The binder covers a largely nonpolar patch of strands and adjoining loops on a bacterial IraD/Gp25-like domain-containing protein. It is a helical minibinder of 78 residues. All structures and effects described here come from computation, not experiment.

Target sequence: MTVHTWLGRGLRFPVRPDSSGAIGALSGLELVRQSIEAILDTEPGERVMLPAFGCGLRRYLMAPNTVTTRAALREAVTLALGQWEPRISVTNVAVTPGEDPSLVWIEIAYVLLADLRPDNLVYPFYLR

Starting binder sequence: SDLLFRKLIKAGFNKMSPEEVQEFLDFRQKYKKGEATEKEIKKYRKVWRKVAKDEFPELSEEDVDDLVSDLLEYLRNL

Here is the predicted structure of the unmutated complex.
Amino acid sequence: MTVHTWLGRGLRFPVRPDSSGAIGALSGLELVRQSIEAILDTEPGERVMLPAFGCGLRRYLMAPNTVTTRAALREAVTLALGQWEPRISVTNVAVTPGEDPSLVWIEIAYVLLADLRPDNLVYPFYLR
Amino acid sequence: SDLLFRKLIKAGFNKMSPEEVQEFLDFRQKYKKGEATEKEIKKYRKVWRKVAKDEFPELSEEDVDDLVSDLLEYLRNL
Repeated sequence: MTVHTWLGRGLRFPVRPDSSGAIGALSGLELVRQSIEAILDTEPGERVMLPAFGCGLRRYLMAPNTVTTRAALREAVTLALGQWEPRISVTNVAVTPGEDPSLVWIEIAYVLLADLRPDNLVYPFYLR
Repeated sequence: SDLLFRKLIKAGFNKMSPEEVQEFLDFRQKYKKGEATEKEIKKYRKVWRKVAKDEFPELSEEDVDDLVSDLLEYLRNL
């Protein structure tokens, strides 16, 4: 669970809406999140039928965990999601170093275009 | 038409800072409740007019104004 003050969210109440409406909405949200993760996990060329698909994050393996590397990761994520996930508008991507020197936290803030609901996702990436 | 409005919204958000997107989302909540001021409505009509002109340069000024009015109504009801 990630707490982010810029989203304007306070405490979330723990009760979910009724199962018929909530199930449909949660399925759509889960599919979008899974699509975001798939885009970030995929190198261009890995999908034979769609060779441009993906983000290309693996090109940063063995790169130093510097401001320059993190800026390049931020740009790559922003461009890939803009190209391959039409159900969202990415509003911010923050790449911060983790406690492990090889780890970065990629936080993606986005708006779901179907209902203009803001959401976010944190993606760990190891530079090695 | 949902696709058209989603295209415009995405194009507009791409031109905004994160802070500007949040300000617009706050405005939209007031707009839905009938609590937006005329000044706020005029501000965002101008913002979205520019986005529509940039996205659809072939449209006449009248068609752009109609599109923006339709977009604001879509946003009120979404």

The first variant carries R6Q in binder helix 1, where the arginine rests against target L113 and A114. After R6Q, the predicted affinity is higher. Glutamine keeps the L113 contact, and a shorter, neutral side chain may suit this nonpolar loop better. R6Q is carried forward.

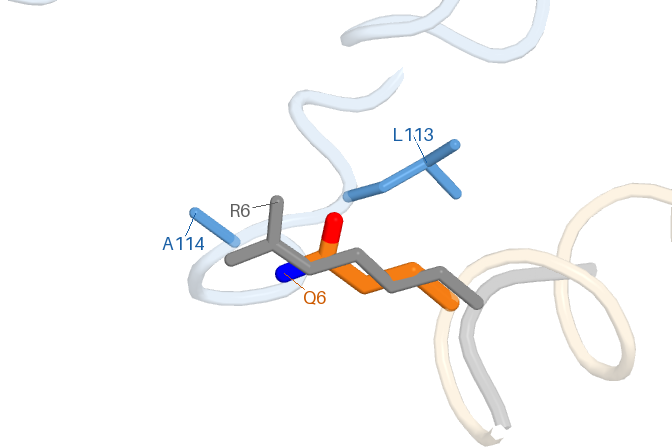
R6Q beside target L113 and A114, with the old side chain in gray, the new one in orange and target residues in blue. Throughout, dashed lines are the polar contacts of just the one model drawn; the text counts only contacts that most of the models share.

L78Y replaces the binder's terminal leucine, which lies against target A114, D115 and L116. In this model, it appears to leave the binder worse at binding. The variant cannot be placed reliably, so crowding by the larger ring is only a possible cause.

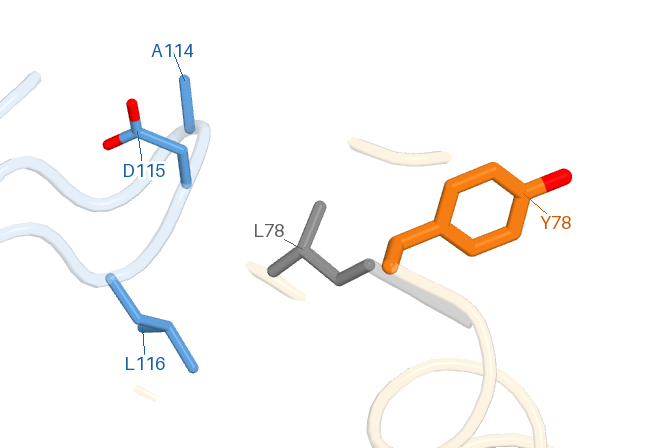
L78Y overlaid on the earlier pose, with target A114, D115 and L116.

Q6K changes the binder glutamine that touches target L113. The substitution reduces predicted affinity, and no dependable pose emerges. With both lysine and arginine ranking below glutamine, positive charge may be unwelcome here.

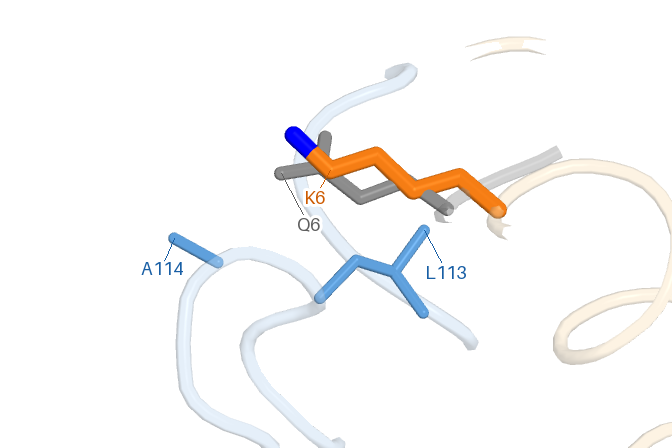
Q6K with target L113 and A114.

K10I removes a helix 1 lysine that, in the best design so far, hydrogen-bonds to the backbone of target I88 and leans on L113. Binding drops, per the model. Isoleucine still meets L113 but cannot make the hydrogen bond, a likely cost. The pose also shifts: binder R28 gains a bond to the target D115 backbone, while binder I9 loses target L113 and binder F13 loses target S89 and L116.

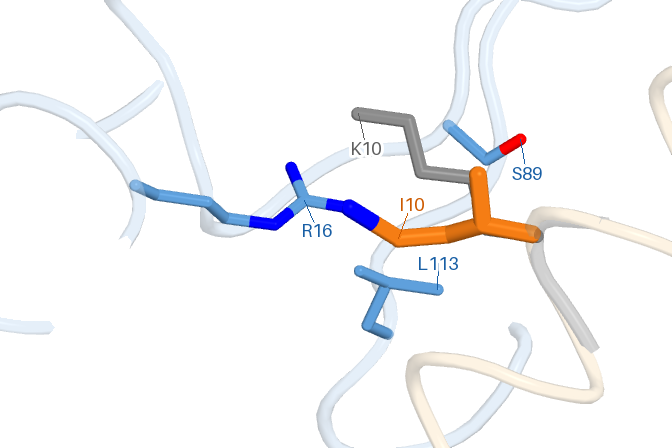
K10I with target R16, S89 and L113, the old binder overlaid on the new pose.

The next variant pairs K10I with L75A, trimming a helix 4 leucine that grazes target L116. It is predicted to bind far less strongly than the best design so far, and its placement is uncertain. The drop exceeds that of K10I alone, suggesting that L75 matters, perhaps by supporting the binder's fold.

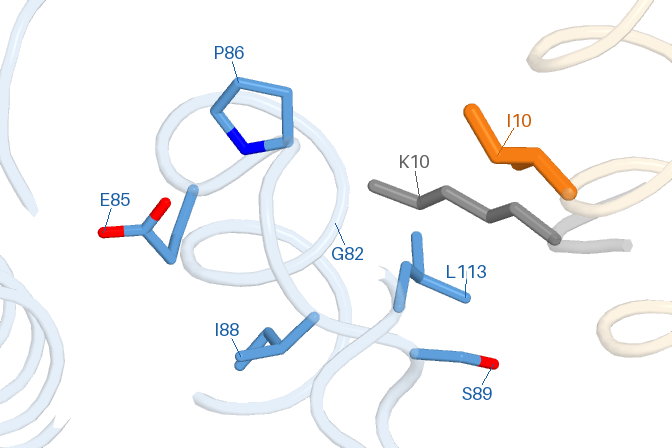
K10I overlaid on the earlier pose, with target G82, E85, P86, I88, S89 and L113.

K7D and L8F alter two helix 1 residues that have no consistent contact with the target. As a result of the pair, predicted affinity increases greatly. D7 touches target P14 and forms a salt bridge with target R16, whose charge a lysine would tend to repel. F8 makes no lasting contact. The pose shifts, bringing binder L4 onto target W6 and F13, and binder F56 onto target L11. The charge pairing and added packing probably help, though neither mutation is tested alone. Both are kept.

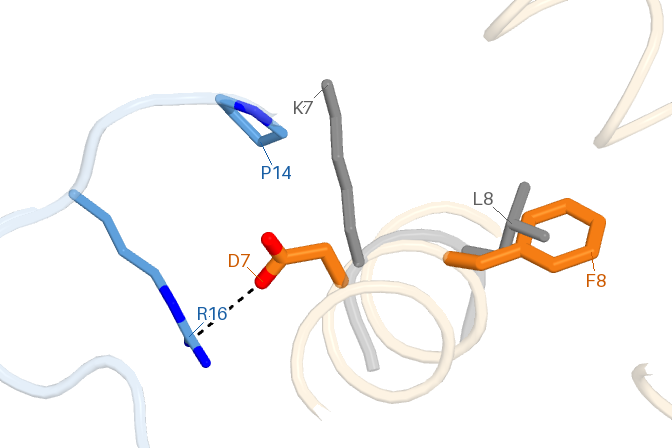
K7D and L8F with target P14 and R16, the old binder overlaid on the new pose.

L25M changes a helix 2 leucine that brushes target V111 and L116, while D70Q changes a helix 4 aspartate that touches target M1 and hydrogen-bonds to W6. After these mutations, the computed affinity is far lower. There is no reliable pose to inspect, but a disturbed bond to W6 or altered packing around helix 2 could be responsible.

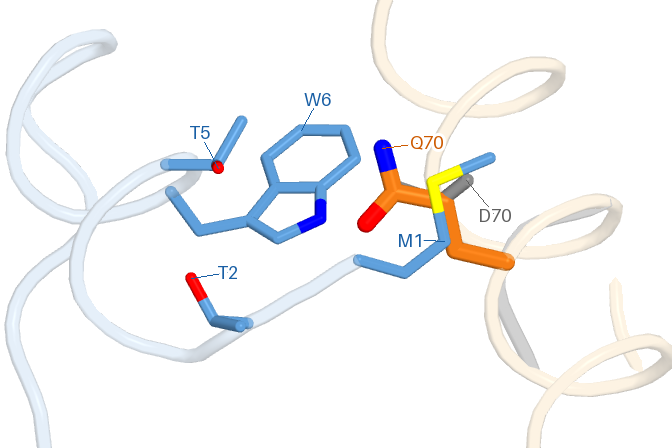
D70Q overlaid on the earlier pose, with target M1, T2, T5 and W6.

L3V and L59V shorten two binder leucines: L3 just reaches target R16, and L59, in a loop, sits on target W6 and L11. In this model, the pair appears to leave binding no better or worse. V3 contacts target R16 and D18, while V59 keeps only L11, so a gain may offset a loss. Neither is retained.

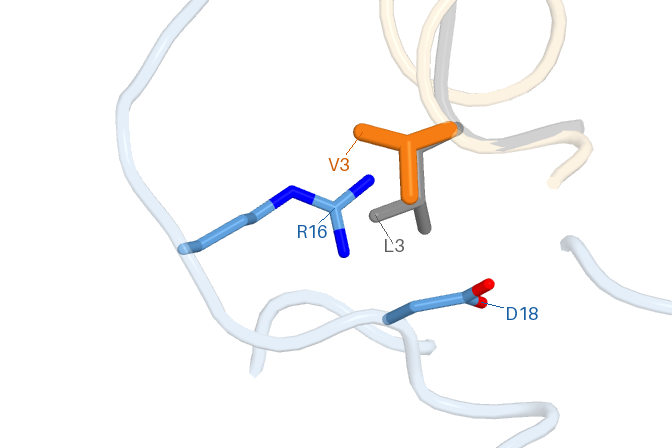
L3V with target R16 and D18.

E73F puts an aromatic ring in place of a helix 4 glutamate that has no stable target contact. The substitution sharply reduces predicted affinity and leaves the pose unresolved. The contacts do not explain why.

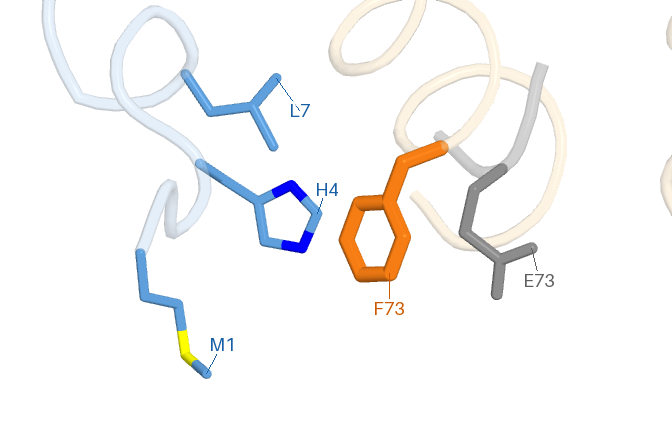
E73F with target M1, H4 and L7.

S1V changes the binder's first residue, which lightly touches target V3. Modelled binding drops. The valine finds no steady partner. Elsewhere, binder F5 gains contact with target W6 as binder D66 loses it, and binder Q6 gains a hydrogen bond to target R16. These mixed changes offer no clear cause.

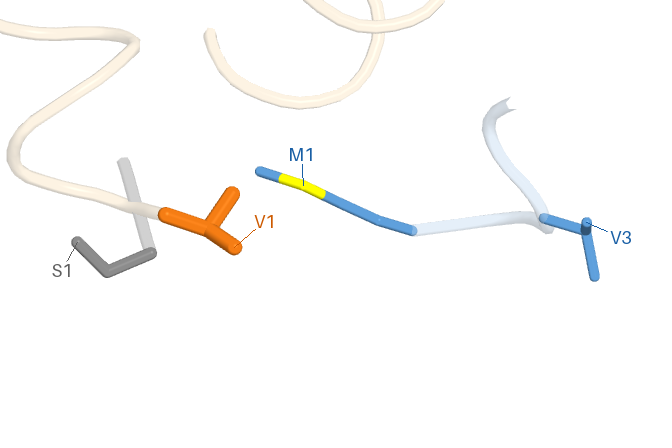
S1V with target M1 and V3.

P18A replaces a helix 2 proline that skims target T91 and N92. It comes with D66E, lengthening a helix 4 aspartate that contacts target W6 and forms a salt bridge with R9. The variant is expected to bind more strongly than the best design so far. A18 settles against target T91, and E66 lies along target W6 and L7 without the salt bridge. Binder F8 now reaches target F13, and binder L67 reaches target L11. Broader packing may outweigh the lost charge pair, but the credit cannot be divided between the mutations. Both are carried forward.

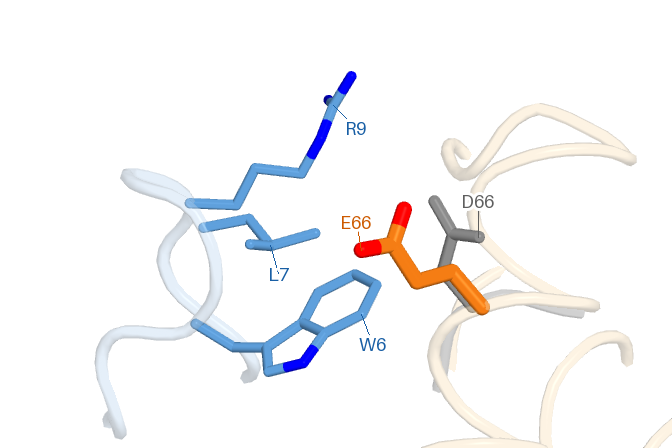
D66E with target W6, L7 and R9.

F8Y adds a hydroxyl to the binder ring touching target F13, and R28M replaces a helix 2 arginine resting on target L116. As a result, predicted affinity decreases. M28 keeps its L116 contact, but Y8 no longer engages the target. Binder L67 also loses target L11, although binder F5 picks up target T2. The hydroxyl may fit poorly in nonpolar surroundings, or the arginine's charge may be missed.

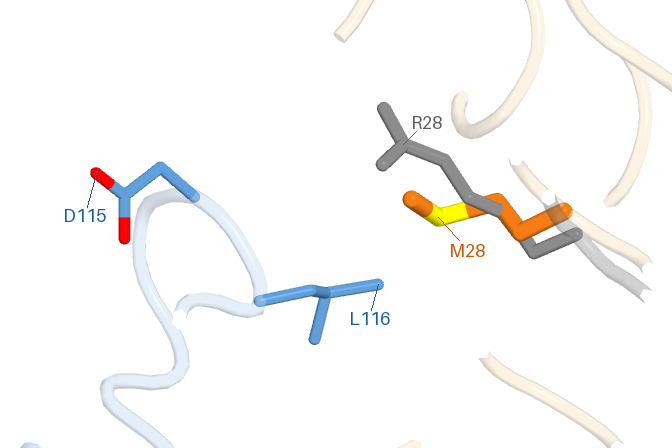
R28M with target D115 and L116.

L3E puts an acid in place of a helix 1 leucine that now only grazes target H4. After L3E, the predicted affinity is about the same. E3 forms a salt bridge with target R16, and binder I9 and L78 regain target L113 and A114, respectively. Binder D7 already pairs with R16, so a second acid may add little. L3E is not kept.

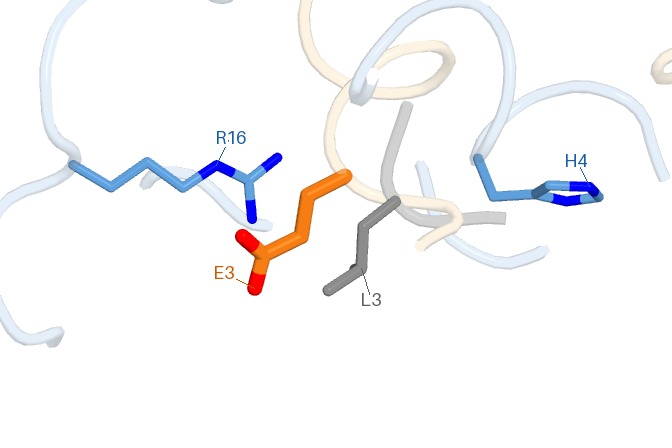
L3E with target H4 and R16.

F13Y modifies the helix 1 phenylalanine that nestles among target S89, V111 and L116. In this model, it appears to leave the binder much worse at binding, with no trustworthy pose. Only a hydroxyl is added, which suggests that the site lacks room or a hydrogen-bond partner for it.

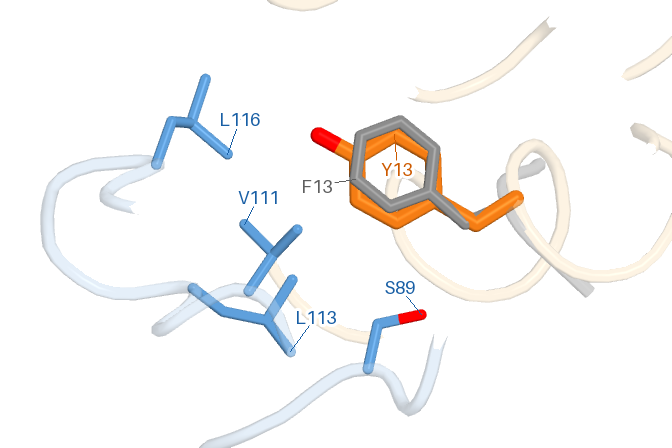
F13Y overlaid on the earlier pose, with target S89, V111, L113 and L116.

Y74I replaces a helix 4 tyrosine in marginal contact with target A114. The substitution greatly reduces computed affinity, and the binder's position becomes uncertain. So slight a contact does not account for this; the ring may brace the fold, or a β-branched residue may suit the helix poorly.

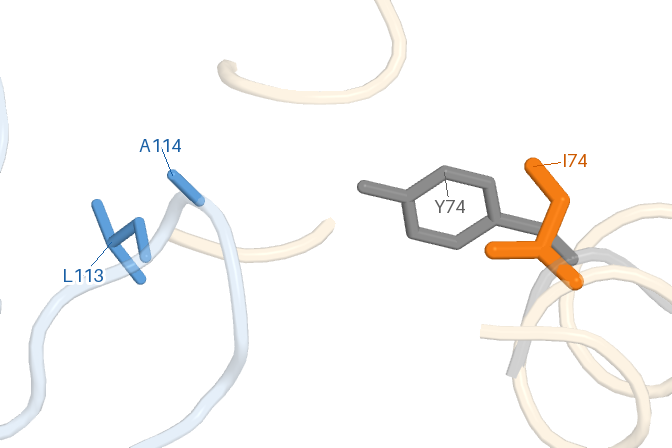
Y74I overlaid on the earlier pose, with target L113 and A114.

V21N changes a helix 2 valine lying on target T91, and D63W changes a helix 4 aspartate that touches target W6 and forms a salt bridge with R9. Binding falls steeply, per the model, and no convincing pose is found. Tryptophan cannot keep the salt bridge, and asparagine makes a nonpolar contact polar, so either could be to blame.

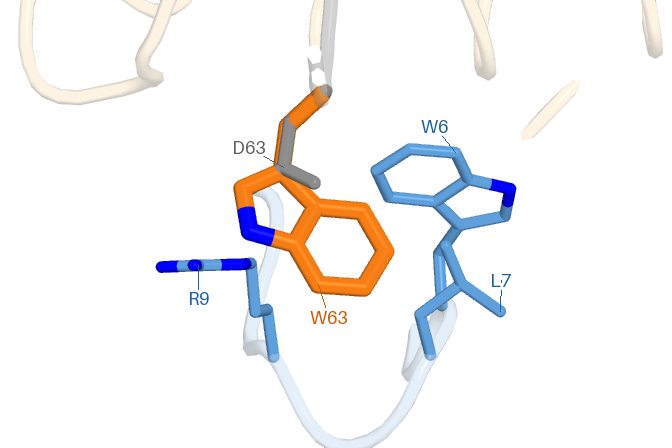
D63W overlaid on the earlier pose, with target W6, L7 and R9.

K10I is combined with L78W, replacing the binder lysine bonded to the target I88 backbone and the binder leucine against target D115 and L116. This variant is predicted to bind far less strongly than the best design so far. Its contacts cannot be assigned, but the result is consistent with the earlier costs of K10I and of a large ring at position 78.

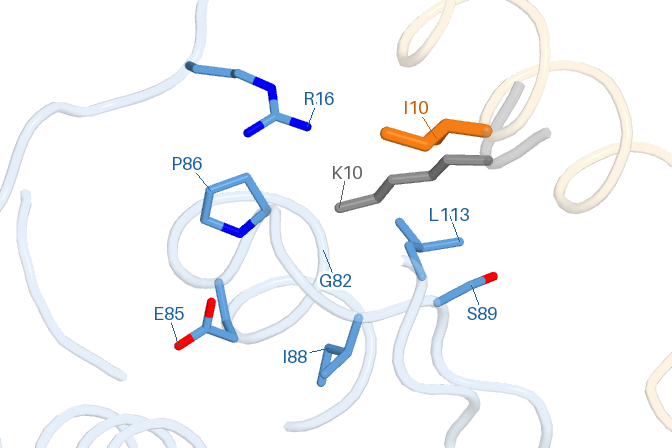
K10I overlaid on the earlier pose, with target residues including I88, S89 and L113.

The best design overall carries R6Q, K7D, L8F, P18A and D66E. It is predicted to bind far better than the start, and its interface is modelled with confidence.

Final binder sequence: SDLLFQDFIKAGFNKMSAEEVQEFLDFRQKYKKGEATEKEIKKYRKVWRKVAKDEFPELSEEDVDELVSDLLEYLRNL

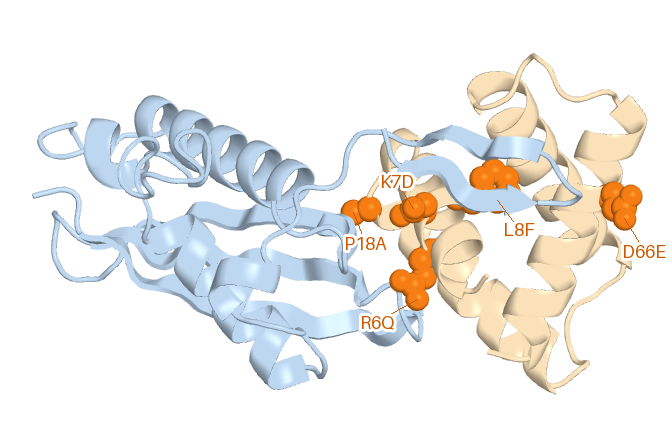
The final complex, with the target in pale blue, the binder in pale orange and side chains that differ from the start as orange spheres.

The predictions favor a binder that covers two nonpolar areas of this target. Around target V111, L113 and L116, they favor binder I9, a phenylalanine at 13, a leucine at 78 and a neutral glutamine at 6, with the small side chains of A18 and V21 against target T91. Around target W6, L11 and F13, the packing comes from binder L4, F8, F56, L59 and L67.

The favored polar contacts are a lysine at binder position 10 for the target I88 backbone, and aspartates at 7, 63 and 70 for target R16, R9 and W6, respectively. Binder E66 lies along target W6 and L7.

The predictions argue against positive charge at binder position 6, isoleucine at 10, a hydroxyl on the ring at 13 and bulky aromatics at 78. They also favor keeping binder S1, E73, Y74 and probably L75, where the mutations tried are costly despite little direct contact with the target.